# Nanobody replacements against a DUF503 domain-containing protein

Target, a DUF503 domain-containing protein: MFELIIKAIEVQLFIFNAYSLKDKRSVVRSLIEKIKNRFNVSICETDNLSLWNKATIAIACVSNAAAHCDQIMDKVINFIDGDDRVEVTNISTIM

Starting nanobody (numbered sequentially, like the target): QVQLQESGGGLVQAGGSLRLTCALSERNLGIIALGWFRQPPGKEREFVASLSWRRGIAHYTDSVKGRFTISRDNAENTLYLQMNSLKTEDTAVYYCAAFVLDLSNPNTWYNYWGQGTQVTVSS

Folding the sequences together gives this model.
């Protein structure tokens, strides 16, 4: 029997240059695609769909080692923090 | 609560310069970003520029890039907008804005606005 580790976080974002839902969707889609291309995680926008300068993104990792998920999550958060279009305002652990 | 007061507006000829100042009434630990917006005659309020609080990153609407500069002083209570090479289409009421995180509920933030200052650019 293998050990199943699932870890998930929610990341709240302020979006500096999005003053319409169209602008927000463009930034959020771009960010999500960049993360999907660089990291082995599951990711989607989960809330604040009616707000133009706020986004909530859920990120999940599956592994047989908790330390591996933690390392990936740290790298993803650092990647987001390096994106000039957004500011991370909150991070919550879901699992 | 954050109160914002703009000053520095006025009448200027096209090609001229103005510097807008926004005084914040108090220091606030939850500031996410500061910004400038404008409302041209008969139009909706539109974004001009913003400055991120933590990282100091500036963003501008395309029509003002290279002409306008947003900045703040090291004392943290004053925001500036340097407006150069002014055009008649820059005529508007200019508003200072602050986006402030609710430290008790970080999924929420508040938008605070000043009363506005008139900028009129004559041809």
């Amino acid at each position: 029997m293998f050990e199943l580790i699932i870890k998930a976080i929610e990341v709240q974002l302020f979006i500096f240059n999005a003053y319409s839902l169209k602008d927000k969707r463009s930034v959020v889609r771009s960010l999500i695609e960049k993360i999907k291309n660089r990291f082995n995680v599951s990711i989607c926008e989960t809330d604040n769909l009616s707000l133009w300068n706020k986004a909530t993104i859920a990120i999940a990792c599956v592994s047989n080692a908790a330390a591996h998920c933690d390392q990936i999550m740290d790298k993803v958060i650092n990647f987001i923090d390096g994106d000039d279009r957004v500011e991370v305002t909150n991070i919550s652990t879901i699992m | 609560q954050v109160q914002l007061q703009e000053s520095g507006g006025g009448l200027v000829q096209a090609g001229g310069s103005l510097r807008l100042t926004c005084a914040l009434s108090e220091r606030n630990l939850g500031i996410i970003a500061l910004g400038w917006f404008r409302q041209p005659p008969g139009k909706e309020r539109e974004f001009v520029a913003s400055l991120s609080w933590r990282r100091g990153i500036a963003h501008y609407t395309d029509s003002v890039k290279g002409r306008f500069t947003i900045s703040r002083d090291n004392a943290e209570n004053t925001l500036y907008l340097q407006m150069n090479s002014l055009k008649t289409e820059d005529t508007a009421v200019y508003y200072c804005a602050a986006f402030v995180l609710d430290l008790s509920n970080p999924n929420t933030w508040y938008n605070y606005w000043g009363q506005g200052t008139q900028v009129t650019v004559s041809s």

All structures and binding effects here came from model predictions, not from experiments.

## CDR3 and CDR2 over the target's strands

The first step, F99Y in CDR3, lowered predicted affinity relative to the starting design, which remained the parent. F99 had packed on target F14, whereas the tyrosine variant could not be placed reliably. The added hydroxyl may have been hard to accommodate in a nonpolar contact.

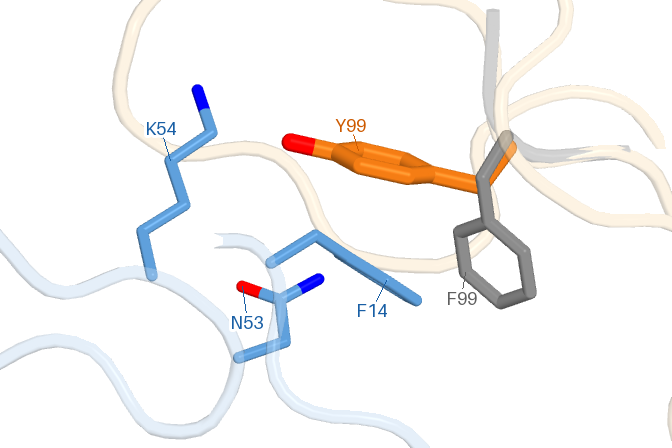
F99Y beside target F14, N53 and K54, with the old side chain gray, the new one orange and target residues blue. Each close-up shows one of several predicted models, with close polar atoms joined by dashes; the text goes by what most predictions agree on, which may be fewer bonds.

L101Y, also in CDR3, was predicted to destabilize the complex and was dropped. The leucine had only grazed target T89. With the binding mode uncertain after replacement, the contacts offered no explanation.

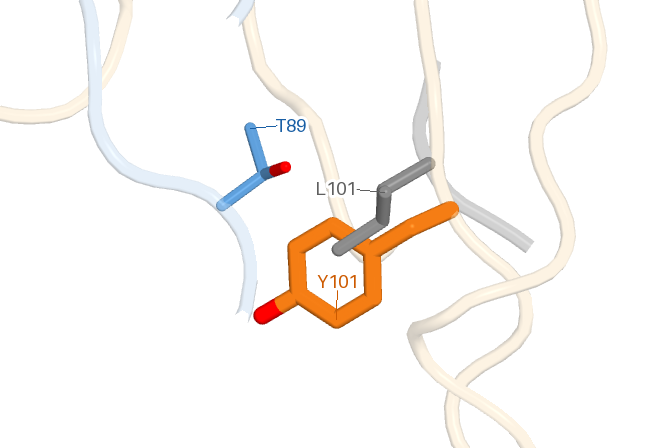
L101Y next to target T89.

Predicted affinity fell sharply with S50P/F99L, which was discarded. S50 in CDR2 had brushed target F16, and F99 had rested on target F14; the variant's placement was unresolved. Proline may have distorted the backbone, or leucine may have been a poor substitute for the ring, but the effects could not be separated.

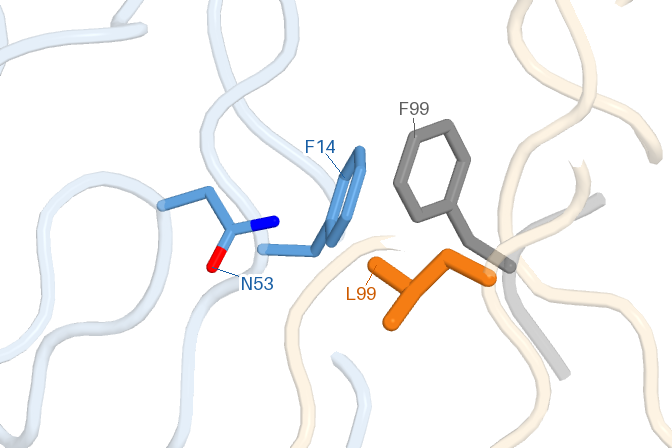
F99L near target F14 and N53, laid onto the parent's pose.

## CDR2 at the acidic patch and F16

R55K left predicted affinity about unchanged, so the parent stayed. The arginine had hydrogen-bonded to the backbone of target D81, D83 and V86 and formed a salt bridge with E87. Lysine kept only the D81 bond, suggesting that a positive charge near this acidic patch mattered more than the exact network.

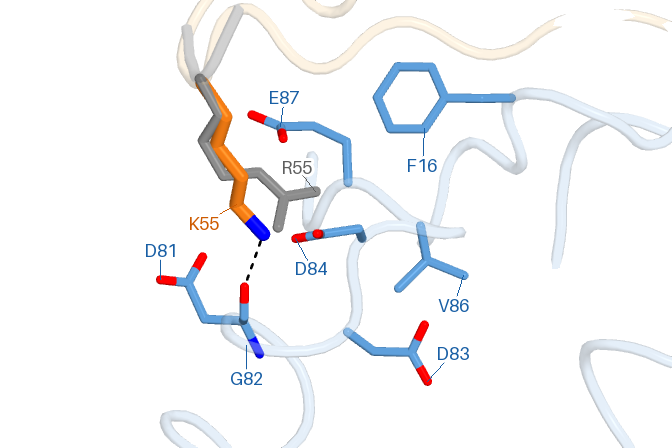
R55K among target D81, D83, D84, V86 and E87.

S52R was predicted to destabilize the complex severely and was rejected. The small serine had sat against target F16, and no dependable arrangement emerged with arginine. Despite the acidic residues nearby, there was probably too little room for a long side chain.

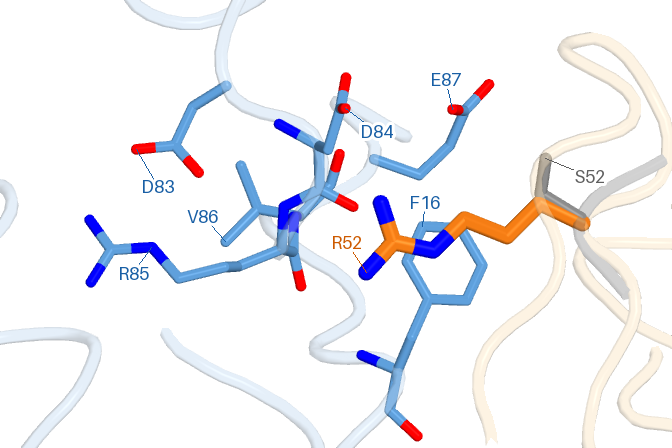
S52R near target F16, D84 and E87, laid onto the parent's pose.

With I32T/S52W, predicted affinity was again far lower, and neither replacement was kept. I32 in CDR1 had packed on target F14 and T89, and S52 on target F16. The variant's orientation was uncertain, leaving lost nonpolar surface at 32 and crowding at 52 both plausible.

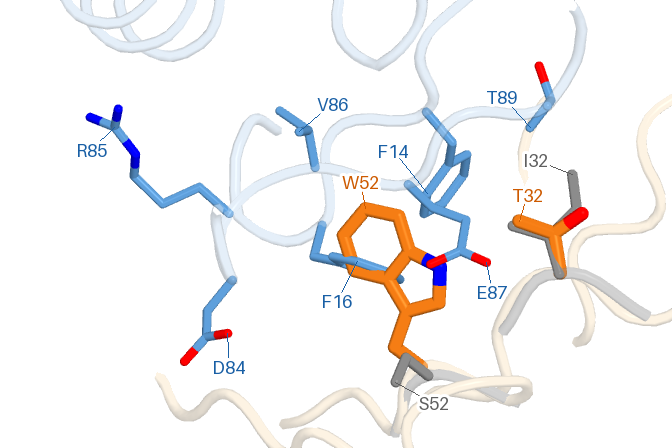
I32T/S52W around target F14, F16, E87 and T89, laid onto the parent's pose.

S52V/T108E gave lower predicted affinity and was set aside. Besides altering the serine against target F16, it put an acid at a CDR3 position that had lightly touched target K54. Without a trustworthy structure, no salt bridge could be established and neither replacement singled out.

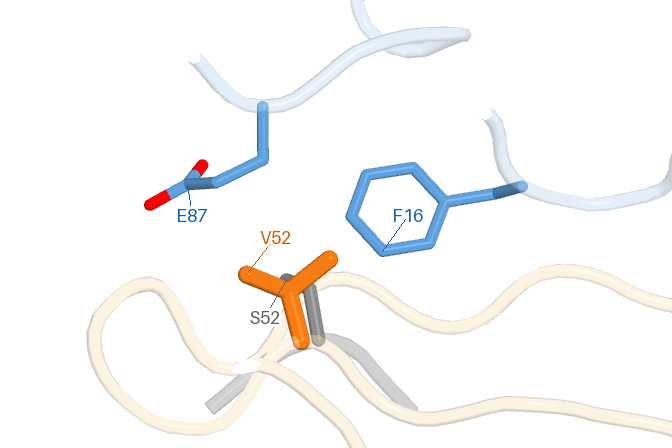
S52V beside target F16 and E87.

## CDR3 around Q12 and K54

L101N/N107I was predicted to destabilize the complex strongly and was not retained. L101 had been marginal at target T89, while N107 had hydrogen-bonded to target Q12 and, through backbone, to target K54. Isoleucine cannot make the side-chain bond, but an unresolved binding mode and the accompanying replacement left the cause open.

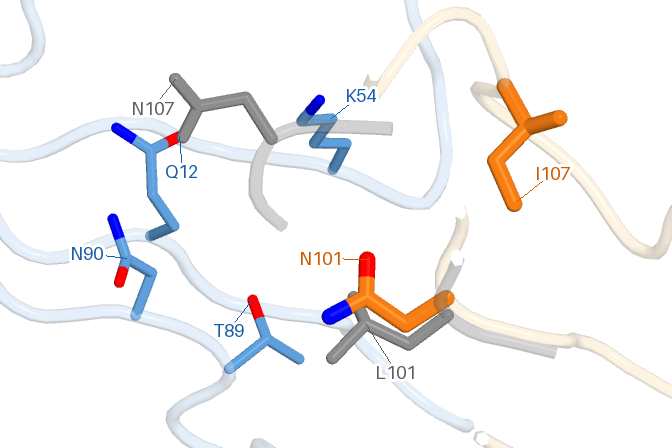
L101N/N107I near target Q12, K54, T89 and N90, laid onto the parent's pose.

Predicted affinity dropped steeply for W109F, so tryptophan stayed. Its indole had spanned target F14, N53 and K54, and the phenylalanine variant had no well-defined position on the target. A smaller aromatic ring apparently could not cover the same surface.

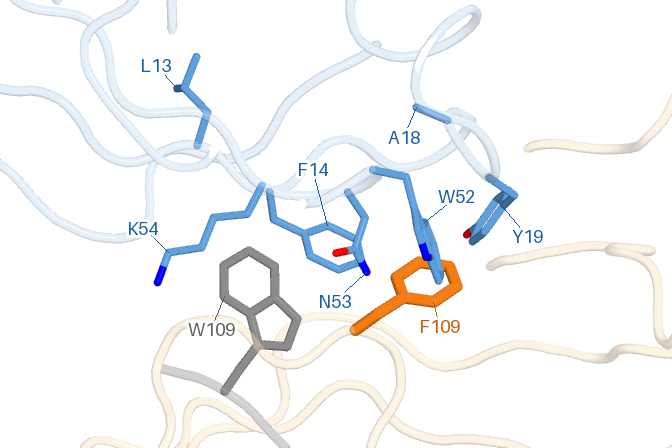
W109F near target F14, N53 and K54, laid onto the parent's pose.

## CDR2 from D84 to the aromatic patch

I57Y made little difference to predicted affinity and was not adopted. Both side chains packed on target D84, and the larger ring found no additional partner.

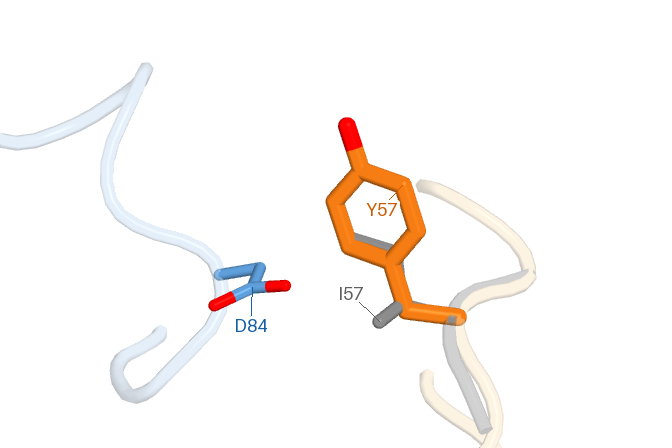
I57Y against target D84.

S50I raised predicted affinity, and this variant became the parent. Where serine had hardly reached target F16, isoleucine packed on both F14 and F16. The branched nonpolar side chain probably filled spare space beside these rings.

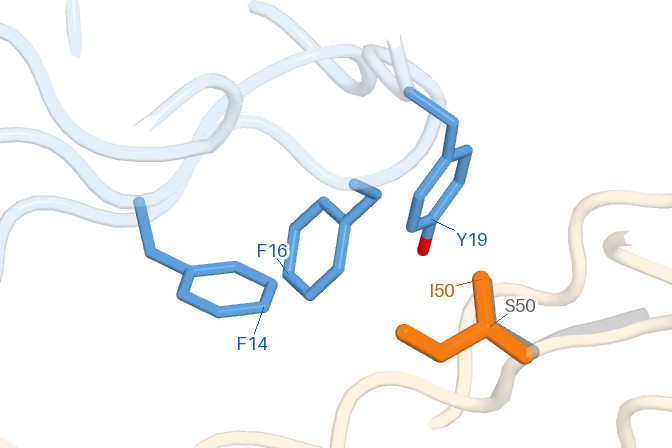
S50I with target F14, F16 and Y19.

## CDR3 along the strand face

N107G was predicted to stabilize the complex and was carried forward with S50I. In the parent, N107 had hydrogen-bonded to target Q12 and N90; glycine gave these up but kept the backbone bond to target K54. Binder H59 gained packing on target N17, and binder L101 took up contact with target T89 as binder I32 lost it. Glycine's flexibility may have let the loop settle more comfortably, outweighing the lost bonds.

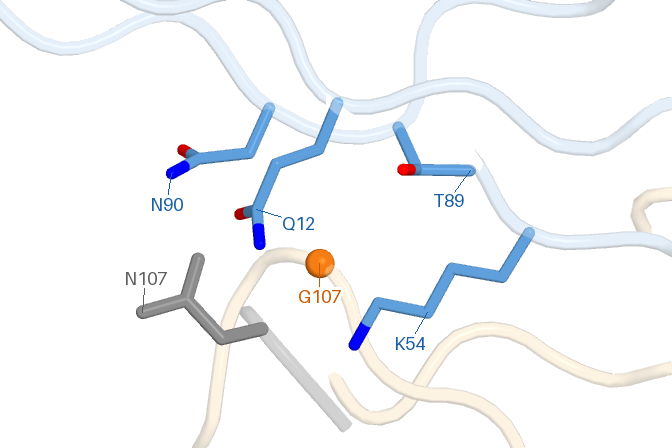
N107G with target Q12, K54, T89 and N90.

For W109L, predicted affinity was lower, and the parent stood. Tryptophan had by then covered target F14, N53, K54 and T89, of which leucine reached only F14. Binder I32 also lost target E87, and binder P106 lost target N90. Like W109F, this suggested a need for the broad indole.

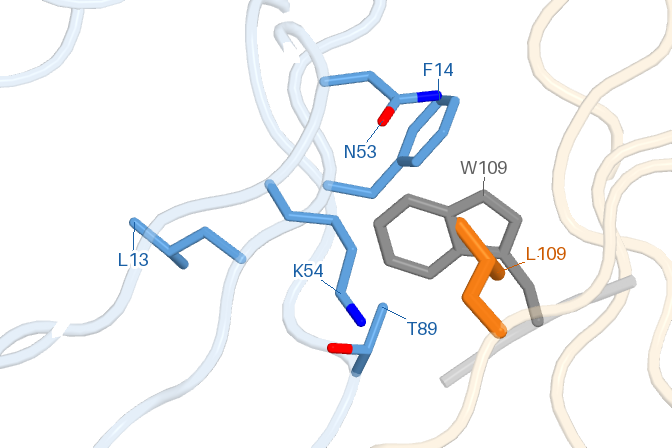
W109L with target F14, N53, K54 and T89.

## CDR1 and CDR2 around F14 and F16

I32V was predicted to destabilize the complex and was dropped. Valine touched target F14 and E87 just as isoleucine had, so the partners did not explain the loss. Being a carbon shorter, it may have packed less snugly.

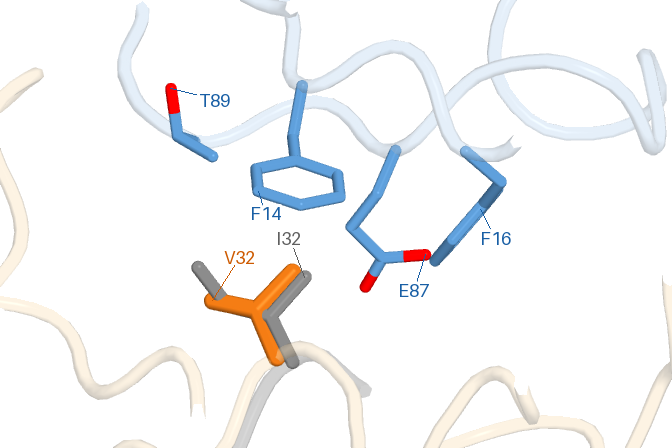
I32V near target F14, F16, E87 and T89.

I50Y gave much lower predicted affinity, and isoleucine was retained. Tyrosine still packed on target F14 and F16, and binder I32 regained target T89, but framework F37 came away from target Y19. The ring was probably too bulky for a space that isoleucine fitted.

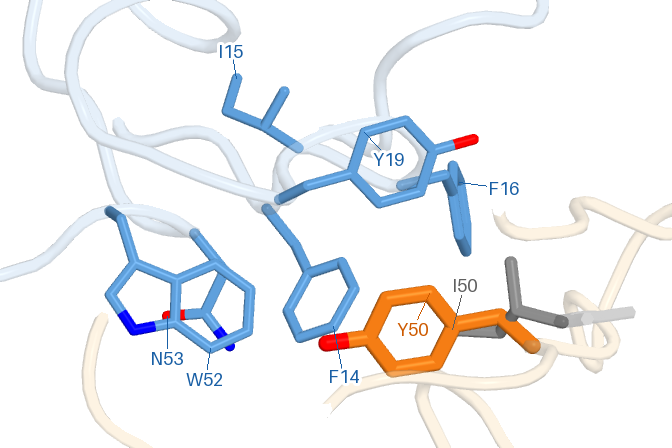
I50Y among target F14, F16, Y19 and N53.

A large fall in predicted affinity followed I32A, which was also rejected. Isoleucine had packed on target F14 and E87, whereas the alanine variant could not be positioned with confidence. Taken with I32V, the penalty seemed to grow as the side chain shrank.

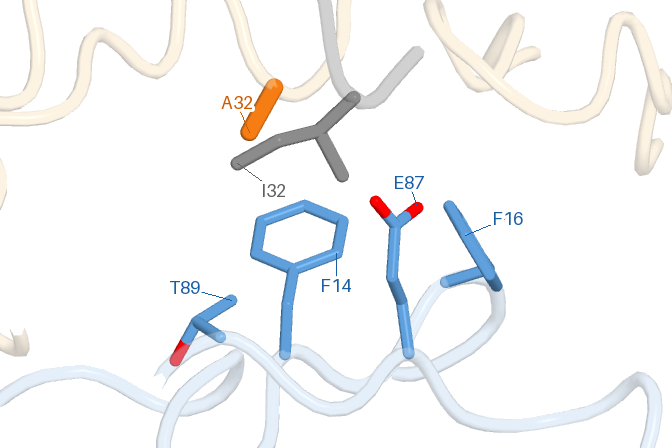
I32A near target F14, F16, E87 and T89.

## CDR2 and CDR3 around E87

R55K/L101Y gave higher predicted affinity and became the new parent. R55 had by then been salt-bridged to target D84; lysine kept that bridge and added a hydrogen bond to the target D81 backbone. Y101 preserved leucine's packing on target T89 and added a hydrogen bond to target E87. Neither replacement had helped alone in the starting design, so the gain may have depended on their pairing or on the intervening S50I and N107G.

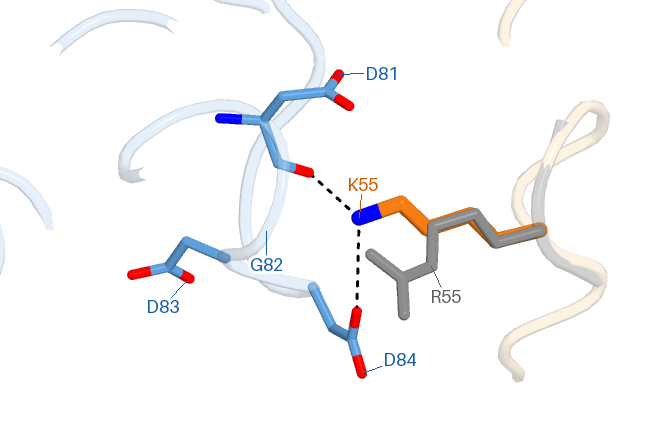
R55K beside target D81, G82, D83 and D84.

S52I was predicted to destabilize the complex greatly, and serine stayed. Isoleucine reached target E87 as well as F16, but binder A33 lost target F16. Binder I32 moved from target E87 to T89, and the salt bridge of binder K55 switched from target D84 to E87. The extra bulk seemingly displaced its neighbors, consistent with the predicted losses for every variant enlarged at 52.

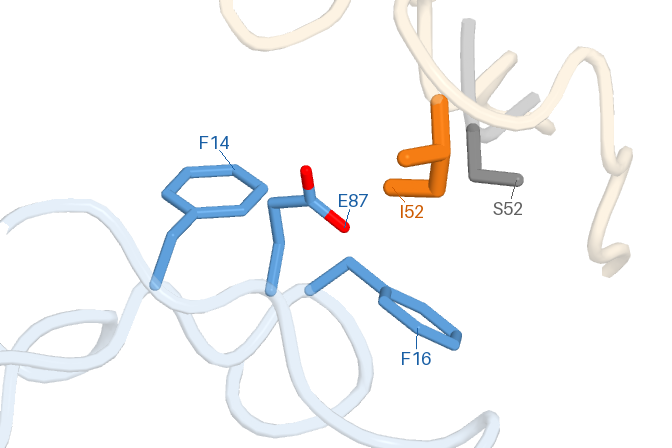
S52I with target F14, F16 and E87.

## The whole interface

The best design carried S50I/R55K/L101Y/N107G. Its predicted affinity was far higher than that of the start, although its modelled interface was only moderately confident.

Final nanobody: QVQLQESGGGLVQAGGSLRLTCALSERNLGIIALGWFRQPPGKEREFVAILSWRKGIAHYTDSVKGRFTISRDNAENTLYLQMNSLKTEDTAVYYCAAFVYDLSNPGTWYNYWGQGTQVTVSS

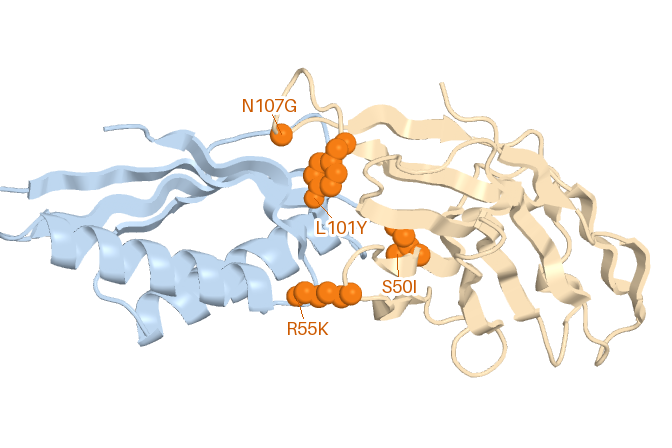
The final complex, with the target pale blue, the binder pale orange and side chains that differ from the start as orange spheres.

The predictions favored closely fitted nonpolar cover for target F14 and F16: isoleucine at binder 32 and 50, phenylalanine at 99 and tryptophan at 109, with serine kept small at 52. Binder A33 and H59 also lay against this patch, and framework F37 and F47 against target Y19, though none of these was varied.

At the target's acidic D81, D84 and E87, the favored design offered positive charges from binder R54, which was never varied, and K55. Binder Y101 supplied a hydrogen bond to target E87, but was favored only alongside the other retained replacements. At binder 107, glycine was preferred, with the backbone bond to target K54 intact, while 57 accepted isoleucine or tyrosine.

The predictions argued against shrinking binder 32 or 109, enlarging 52, adding a hydroxyl at 99 or putting tyrosine at 50.